# An antibody against a Kocuria zinc-finger protein

The surface we are looking at combines a short strand, a helix carrying two leucines, and a proline-rich loop with an arginine. It belongs to a transcription factor zinc-finger domain-containing protein from Kocuria, and an antibody Fv covers it.

Target sequence: MNPDECPACDTGVLATWQVNATNETIRVCDECDGVWEATDELPGPPLTTIEQFLLLRSRPPLWSELHRLDEAPAS

Starting binder: VH: EVKLVESGGGLVKPGGSLKLSCAASGFTLEDYIMSWVRQTADKRLEWVASIWDDEAKLYSGSVKGRFTISRDIARNILYLQMSSLRSEDTAMYYCARGGGGSLNLDHWGQGTLVTVSS VL: DVVVTQTPLSLPVSLGDQASISCRSSEVFPERIAGLLLEWYLQKPGQSPKLLIYKVSNRAPGVPDRFSGSGSGTDFTLKISRVEAEDLGVYYCFDAFGKPFKFGGGTKLEIK

Binder residues carry HC or LC, for heavy or light chain, and all others are the target's. Numbering runs sequentially along each chain. Each candidate is compared with the parent, the best design so far. Every structure and binding outcome here is a computer prediction, with nothing measured.

## 1. CDR-H2 and CDR-L3

We begin with HC L58F, LC G98S and LC K99L, which together are predicted to boost binding. HC Phe58 keeps the leucine's contacts with Pro61 and Leu62 and adds Pro60, plausibly because aromatic faces suit proline rings. LC Leu99 gives up the lysine's salt bridges to Asp33 and Glu51, but packs against Pro61 and hydrogen-bonds to Glu51 through its backbone. LC Ser98 only grazes Glu51 and Leu55. We cannot divide the credit, and all three edits enter the parent.

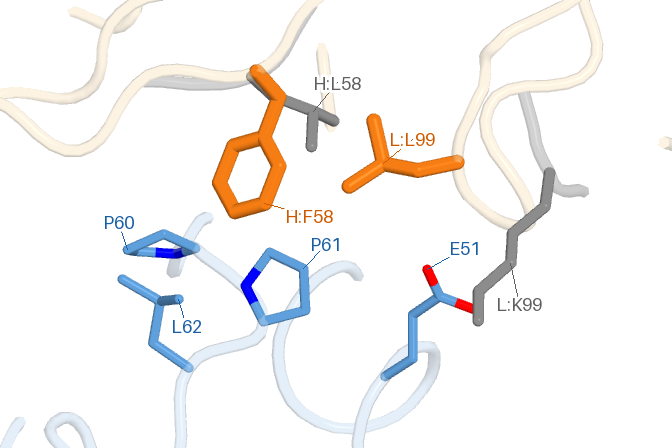
LC K99L and HC L58F by Glu51, Pro60, Pro61 and Leu62, with old side chains gray, new ones orange and target residues blue. Only one of the repeated predictions is pictured each time, with dashes for its possible hydrogen bonds; only those that persist from model to model count as bonds in the text.

## 2. An aspartate and two phenylalanines

If HC D54G, LC F97W and LC F101Q go ahead, the parent is expected to remain by far the better binder. In the parent, HC Asp54 pairs with Arg59, though close to the like-charged Glu65, while LC Phe97 and LC Phe101 rest on Gln52 and Leu55. The candidate finds no reliable pose, so we cannot single out a cause.

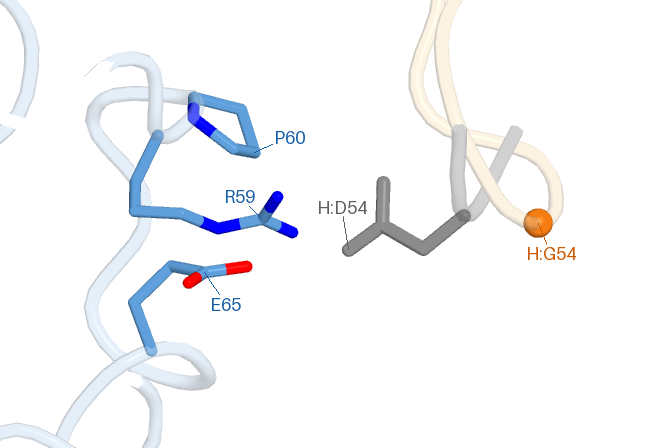
HC D54G, overlaid on the parent's pose, near Arg59, Pro60 and Glu65.

## 3. An acid in CDR-H3

Next is HC D106E, which the prediction classes as affinity-neutral. Neither acid makes steady contact with the target. Some LC contacts shift, to no net effect, and we keep the parent.

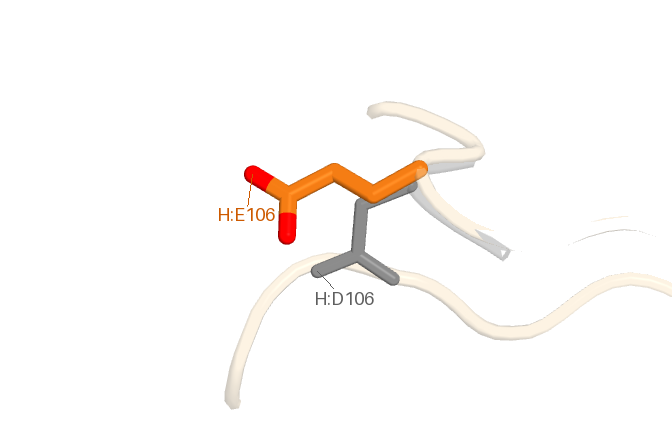
HC D106E, with no target residue close enough to draw.

## 4. A glycine in CDR-H3

Relative to the parent, HC G98S gives an equivalent predicted binder. Neither glycine nor serine holds a contact here, so the added hydroxyl seems to have nothing to offer. The parent stays.

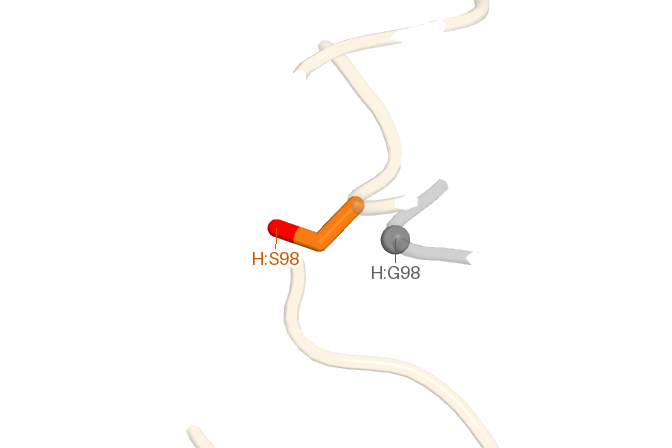
HC G98S, with no target residue nearby.

## 5. Two charges and a leucine

With HC D53E, LC R32L and LC L36I, the binder is expected to bind less tightly. HC Glu53 preserves the salt bridge to Arg59, and LC position 36 skims Leu56 either way. LC Leu32, however, loses the arginine's salt bridge to Asp40, along with its backbone hydrogen bond and most of its packing with Leu47. That is the likeliest cause, though it is not isolated.

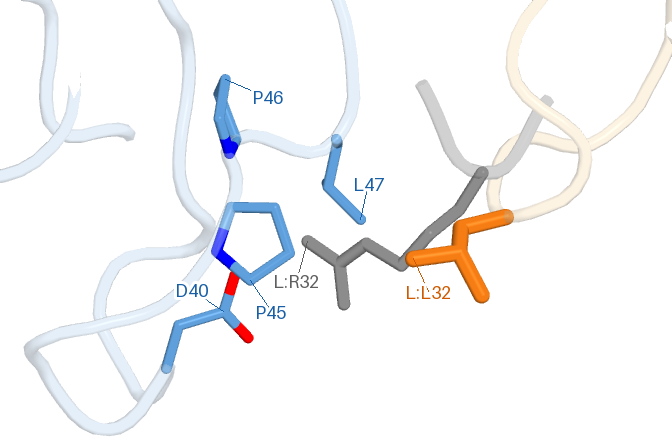
LC R32L beside Asp40, Pro45, Pro46 and Leu47.

## 6. An alanine in CDR-L2

Against this target, LC A60F leaves predicted binding unchanged. Even the large ring makes no lasting target contact, and we leave it behind.

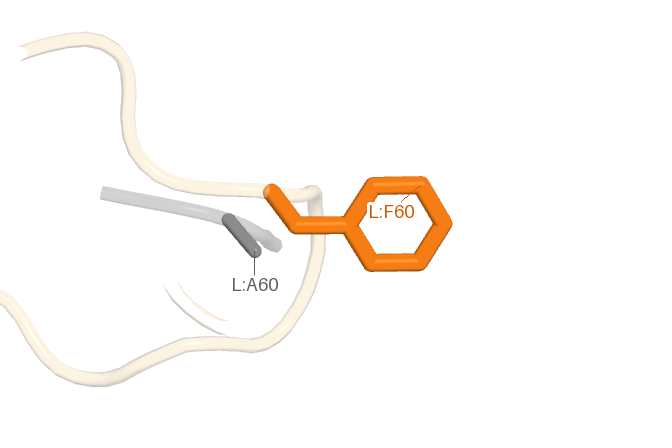
LC A60F, with no target residue in range.

## 7. Along CDR-L1

LC F29L, LC E31Y and LC R32S together appear, in the model, to compromise binding severely. The original residues line the stretch from Pro46 to Thr49, with the arginine also reaching Asp40. No convincing pose emerges, perhaps because packing and charge pairing are disturbed at once.

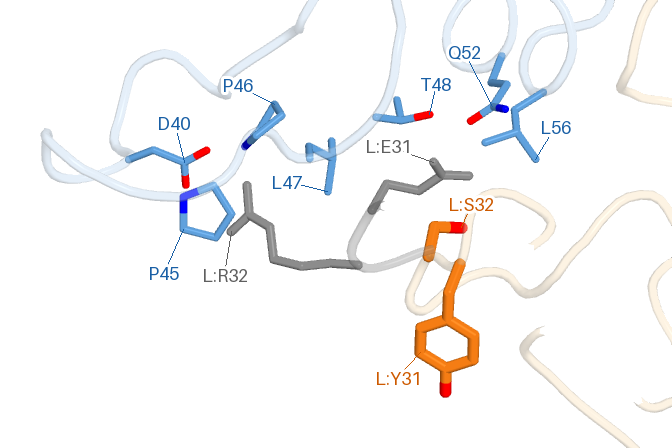
LC R32S and LC E31Y, overlaid on the parent's pose, near Asp40, Leu47 and Thr48.

## 8. The CDR-H2 tryptophan

If we make HC W52Y, the parent should remain the better binder in the model. The tryptophan lies against Leu55, Arg59 and Pro60 and hydrogen-bonds to the Ser58 backbone. Tyrosine keeps only Arg59 and Pro60, and apparently gains nothing to offset the loss.

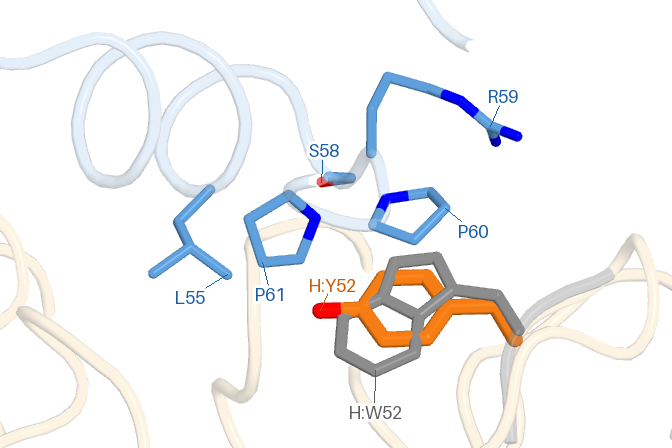
HC W52Y among Leu55, Ser58, Arg59, Pro60 and Pro61.

## 9. An alanine in CDR-H2

HC A56L is classed, by prediction, as strongly affinity-reducing. The alanine's methyl sits against Pro60, and with leucine there is no dependable pose. The space may simply be too tight for a branched side chain.

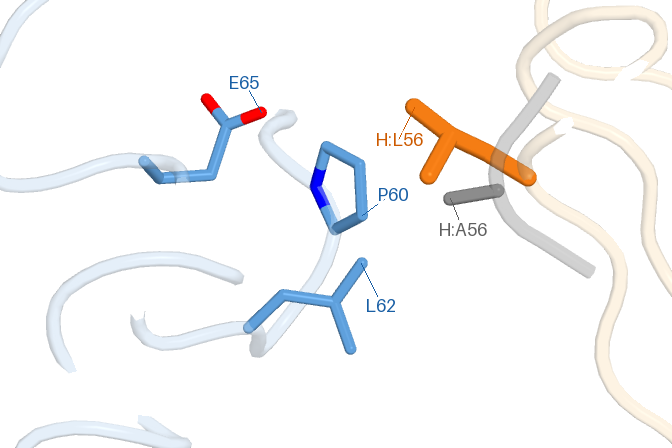
HC A56L near Pro60, Leu62 and Glu65.

## 10. CDR-H2 and CDR-L1

Relative to the parent, HC W52Y with LC F29D and LC R32Y makes a much poorer predicted binder. No pose is trustworthy. The tyrosine at HC position 52 is already unfavorable alone, and the LC edits remove a ring that lies on Pro46 and the charge that pairs with Asp40, probably compounding the damage.

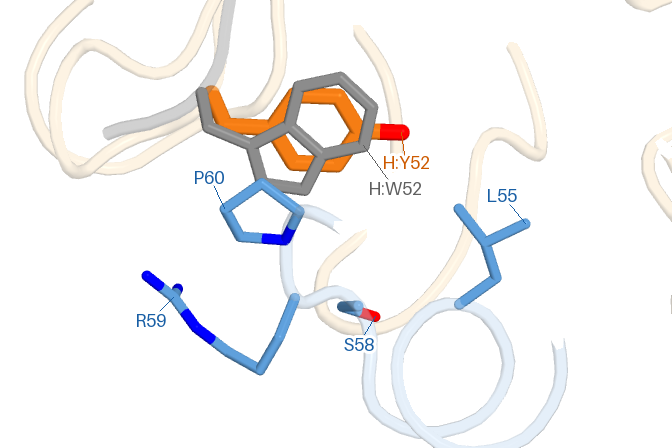
HC W52Y, overlaid on the parent's pose, by Leu55, Ser58, Arg59 and Pro60.

## 11. Facing Arg59

With HC D53Y, we expect looser binding. The aspartate forms a salt bridge with Arg59, whereas tyrosine only brushes that residue and Ser58. This single edit suggests that the negative charge matters.

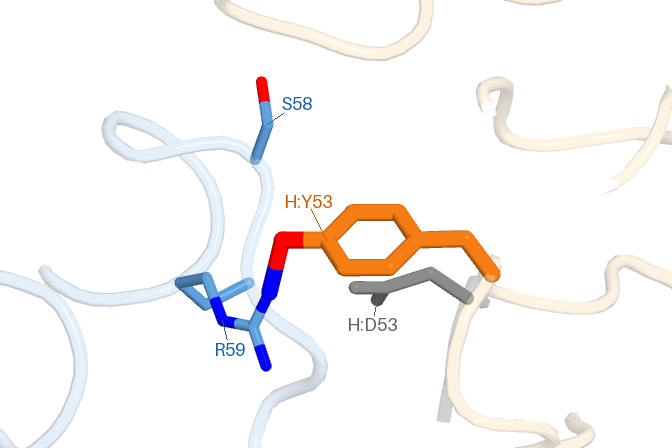
HC D53Y beside Ser58 and Arg59.

## 12. Back to the tryptophan

HC W52F makes for a binder predicted to be about as good as the parent. Like tyrosine, phenylalanine loses Leu55 and the hydrogen bond to Ser58, so neither is indispensable. But it packs on Ser58 as well as Arg59 and Pro60, while HC Ser102 gains a backbone hydrogen bond with Leu55 and LC Ser98 settles against Glu51. These may compensate. We keep the tryptophan.

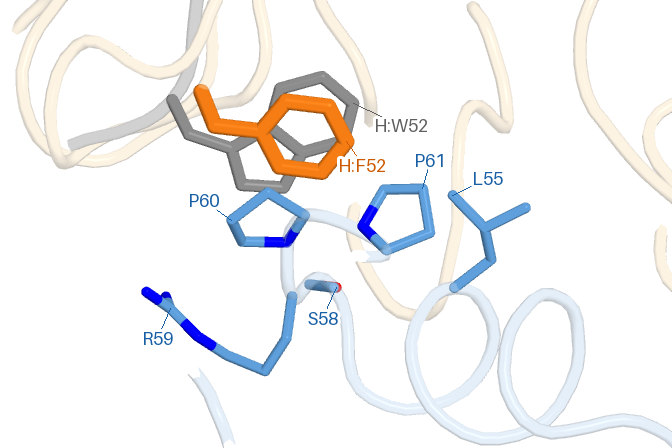
HC W52F among Leu55, Ser58, Arg59, Pro60 and Pro61.

## 13. CDR-L1 and CDR-L3

LC P30Y, LC I33V and LC S98K together appear neutral in the model. LC Tyr30 firms up contact with Pro46, LC Val33 adds Leu56, and LC Lys98 packs against Glu51. Meanwhile LC Phe29 lets go of Thr49, and LC Glu31 of Thr48. Gains and losses may cancel, and the parent stands.

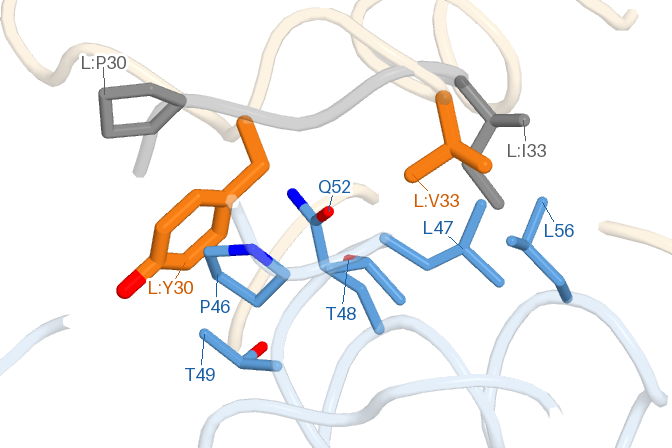
LC I33V and LC P30Y near Pro46, Leu47, Thr48 and Leu56.

## 14. Glutamine in CDR-H2

If HC W52Q goes ahead, the parent is predicted to outperform it by a wide margin. The candidate has no credible pose. Glutamine can donate a hydrogen bond, but it lacks a ring, so a broad face against Arg59 and Pro60 seems to matter more.

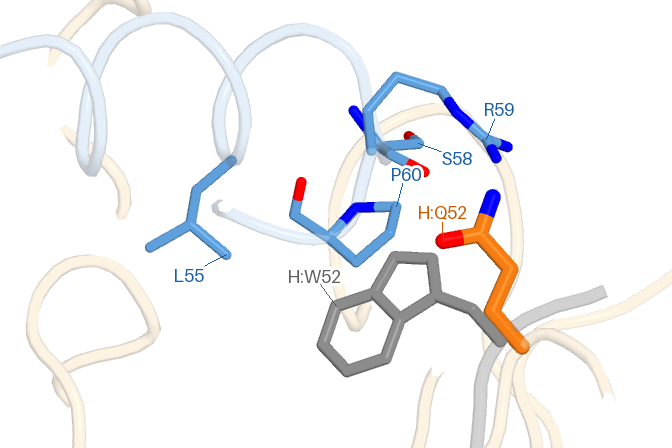
HC W52Q, overlaid on the parent's pose, by Leu55, Ser58, Arg59 and Pro60.

## 15. An isoleucine in CDR-L1

LC I33L is classed, by prediction, as affinity-enhancing. Leucine keeps Leu47 and Thr48 and also reaches Leu56. The loop's contacts shift too: LC Glu27 hydrogen-bonds to Gln52 and LC Pro30 packs on Thr48 and Gln52, while LC Phe29, LC Glu31 and LC Arg32 each shed a contact. Valine also reaches Leu56 in candidate 13, so the benefit may lie in how the whole loop sits. This becomes the parent.

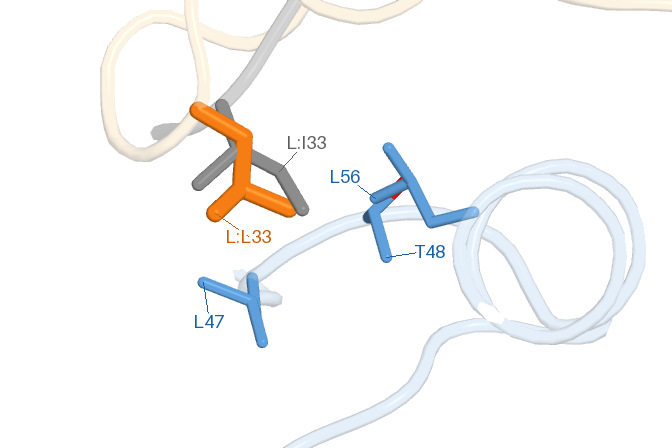
LC I33L against Leu47, Thr48 and Leu56.

## 16. CDR-L2 revisited

Relative to this new parent, LC A60F again gives an equivalent predicted binder. The position still has no steady target contact, and the alanine stays.

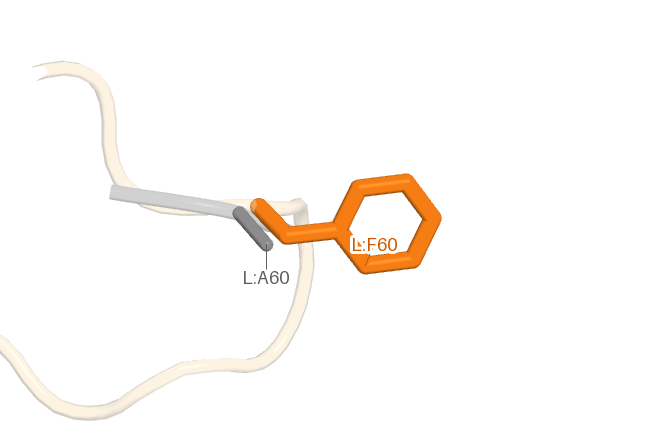
LC A60F, with no target residue close enough to show.

## 17. Two acids and a glycine

With HC D53I, HC G100S and LC E27Q, the binder is expected to bind far less tightly. HC Ile53 cannot form the salt bridge to Arg59, and LC Gln27 loses the hydrogen bond to Gln52. HC position 100 grazes Ser58 as before. Elsewhere, LC Pro30 loses its packing and LC Arg32 a salt bridge to Glu37. The lost charge beside Arg59 echoes candidate 11, but may be only part of the story.

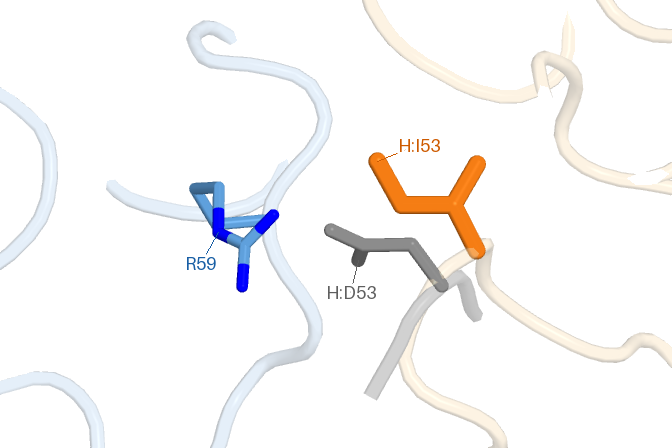
HC D53I beside Arg59.

## 18. Three loops

HC I33V, HC G100A and LC E27R make for a much worse predicted binder. HC Val33 retains only a trace of the isoleucine's packing on Ser58, HC Ala100 loses the glycine's faint contact there, and LC Arg27 no longer bonds to Gln52. The same LC Pro30 and LC Arg32 contacts vanish as in candidate 17. Both candidates replace LC Glu27, hinting that it helps position the loop, though neither isolates it.

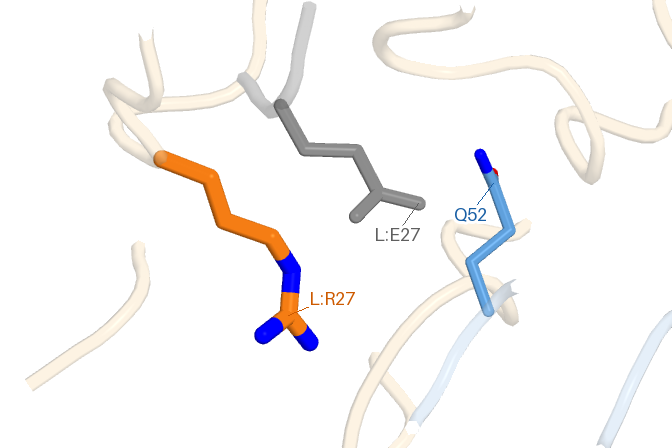
LC E27R near Gln52.

## What this target wants

Our best design is candidate 15, carrying HC L58F, LC G98S, LC K99L and LC I33L. It is predicted to bind better than the starting design, with moderate confidence in the modelled interface.

Final binder: VH: EVKLVESGGGLVKPGGSLKLSCAASGFTLEDYIMSWVRQTADKRLEWVASIWDDEAKFYSGSVKGRFTISRDIARNILYLQMSSLRSEDTAMYYCARGGGGSLNLDHWGQGTLVTVSS VL: DVVVTQTPLSLPVSLGDQASISCRSSEVFPERLAGLLLEWYLQKPGQSPKLLIYKVSNRAPGVPDRFSGSGSGTDFTLKISRVEAEDLGVYYCFDAFSLPFKFGGGTKLEIK

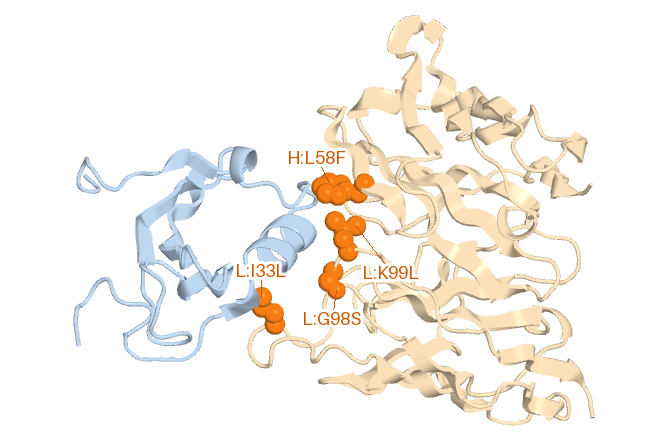
The final complex, with the target pale blue, the binder pale orange and changed side chains as orange spheres.

At the Ser58 to Leu62 loop, the predictions favor tryptophan or phenylalanine at HC 52, an acid at HC 53 facing Arg59, and a small residue at HC 56. HC Asp54 also pairs with Arg59, and HC Phe58 and LC Leu99 pack on the prolines, though none is tested alone.

Along the strand and helix, they favor LC Leu33 against Leu47, Thr48 and Leu56. Combined edits also argue for keeping LC Arg32 toward Glu37 and Asp40, LC Glu27 toward Gln52, and the phenylalanines at LC 97 and 101 on the helix.

They disfavor tyrosine and especially glutamine at HC 52, bulk at HC 56, and uncharged replacements at HC 53. Edits away from the contact surface, at HC 98, HC 106 and LC 60, bring no predicted gain.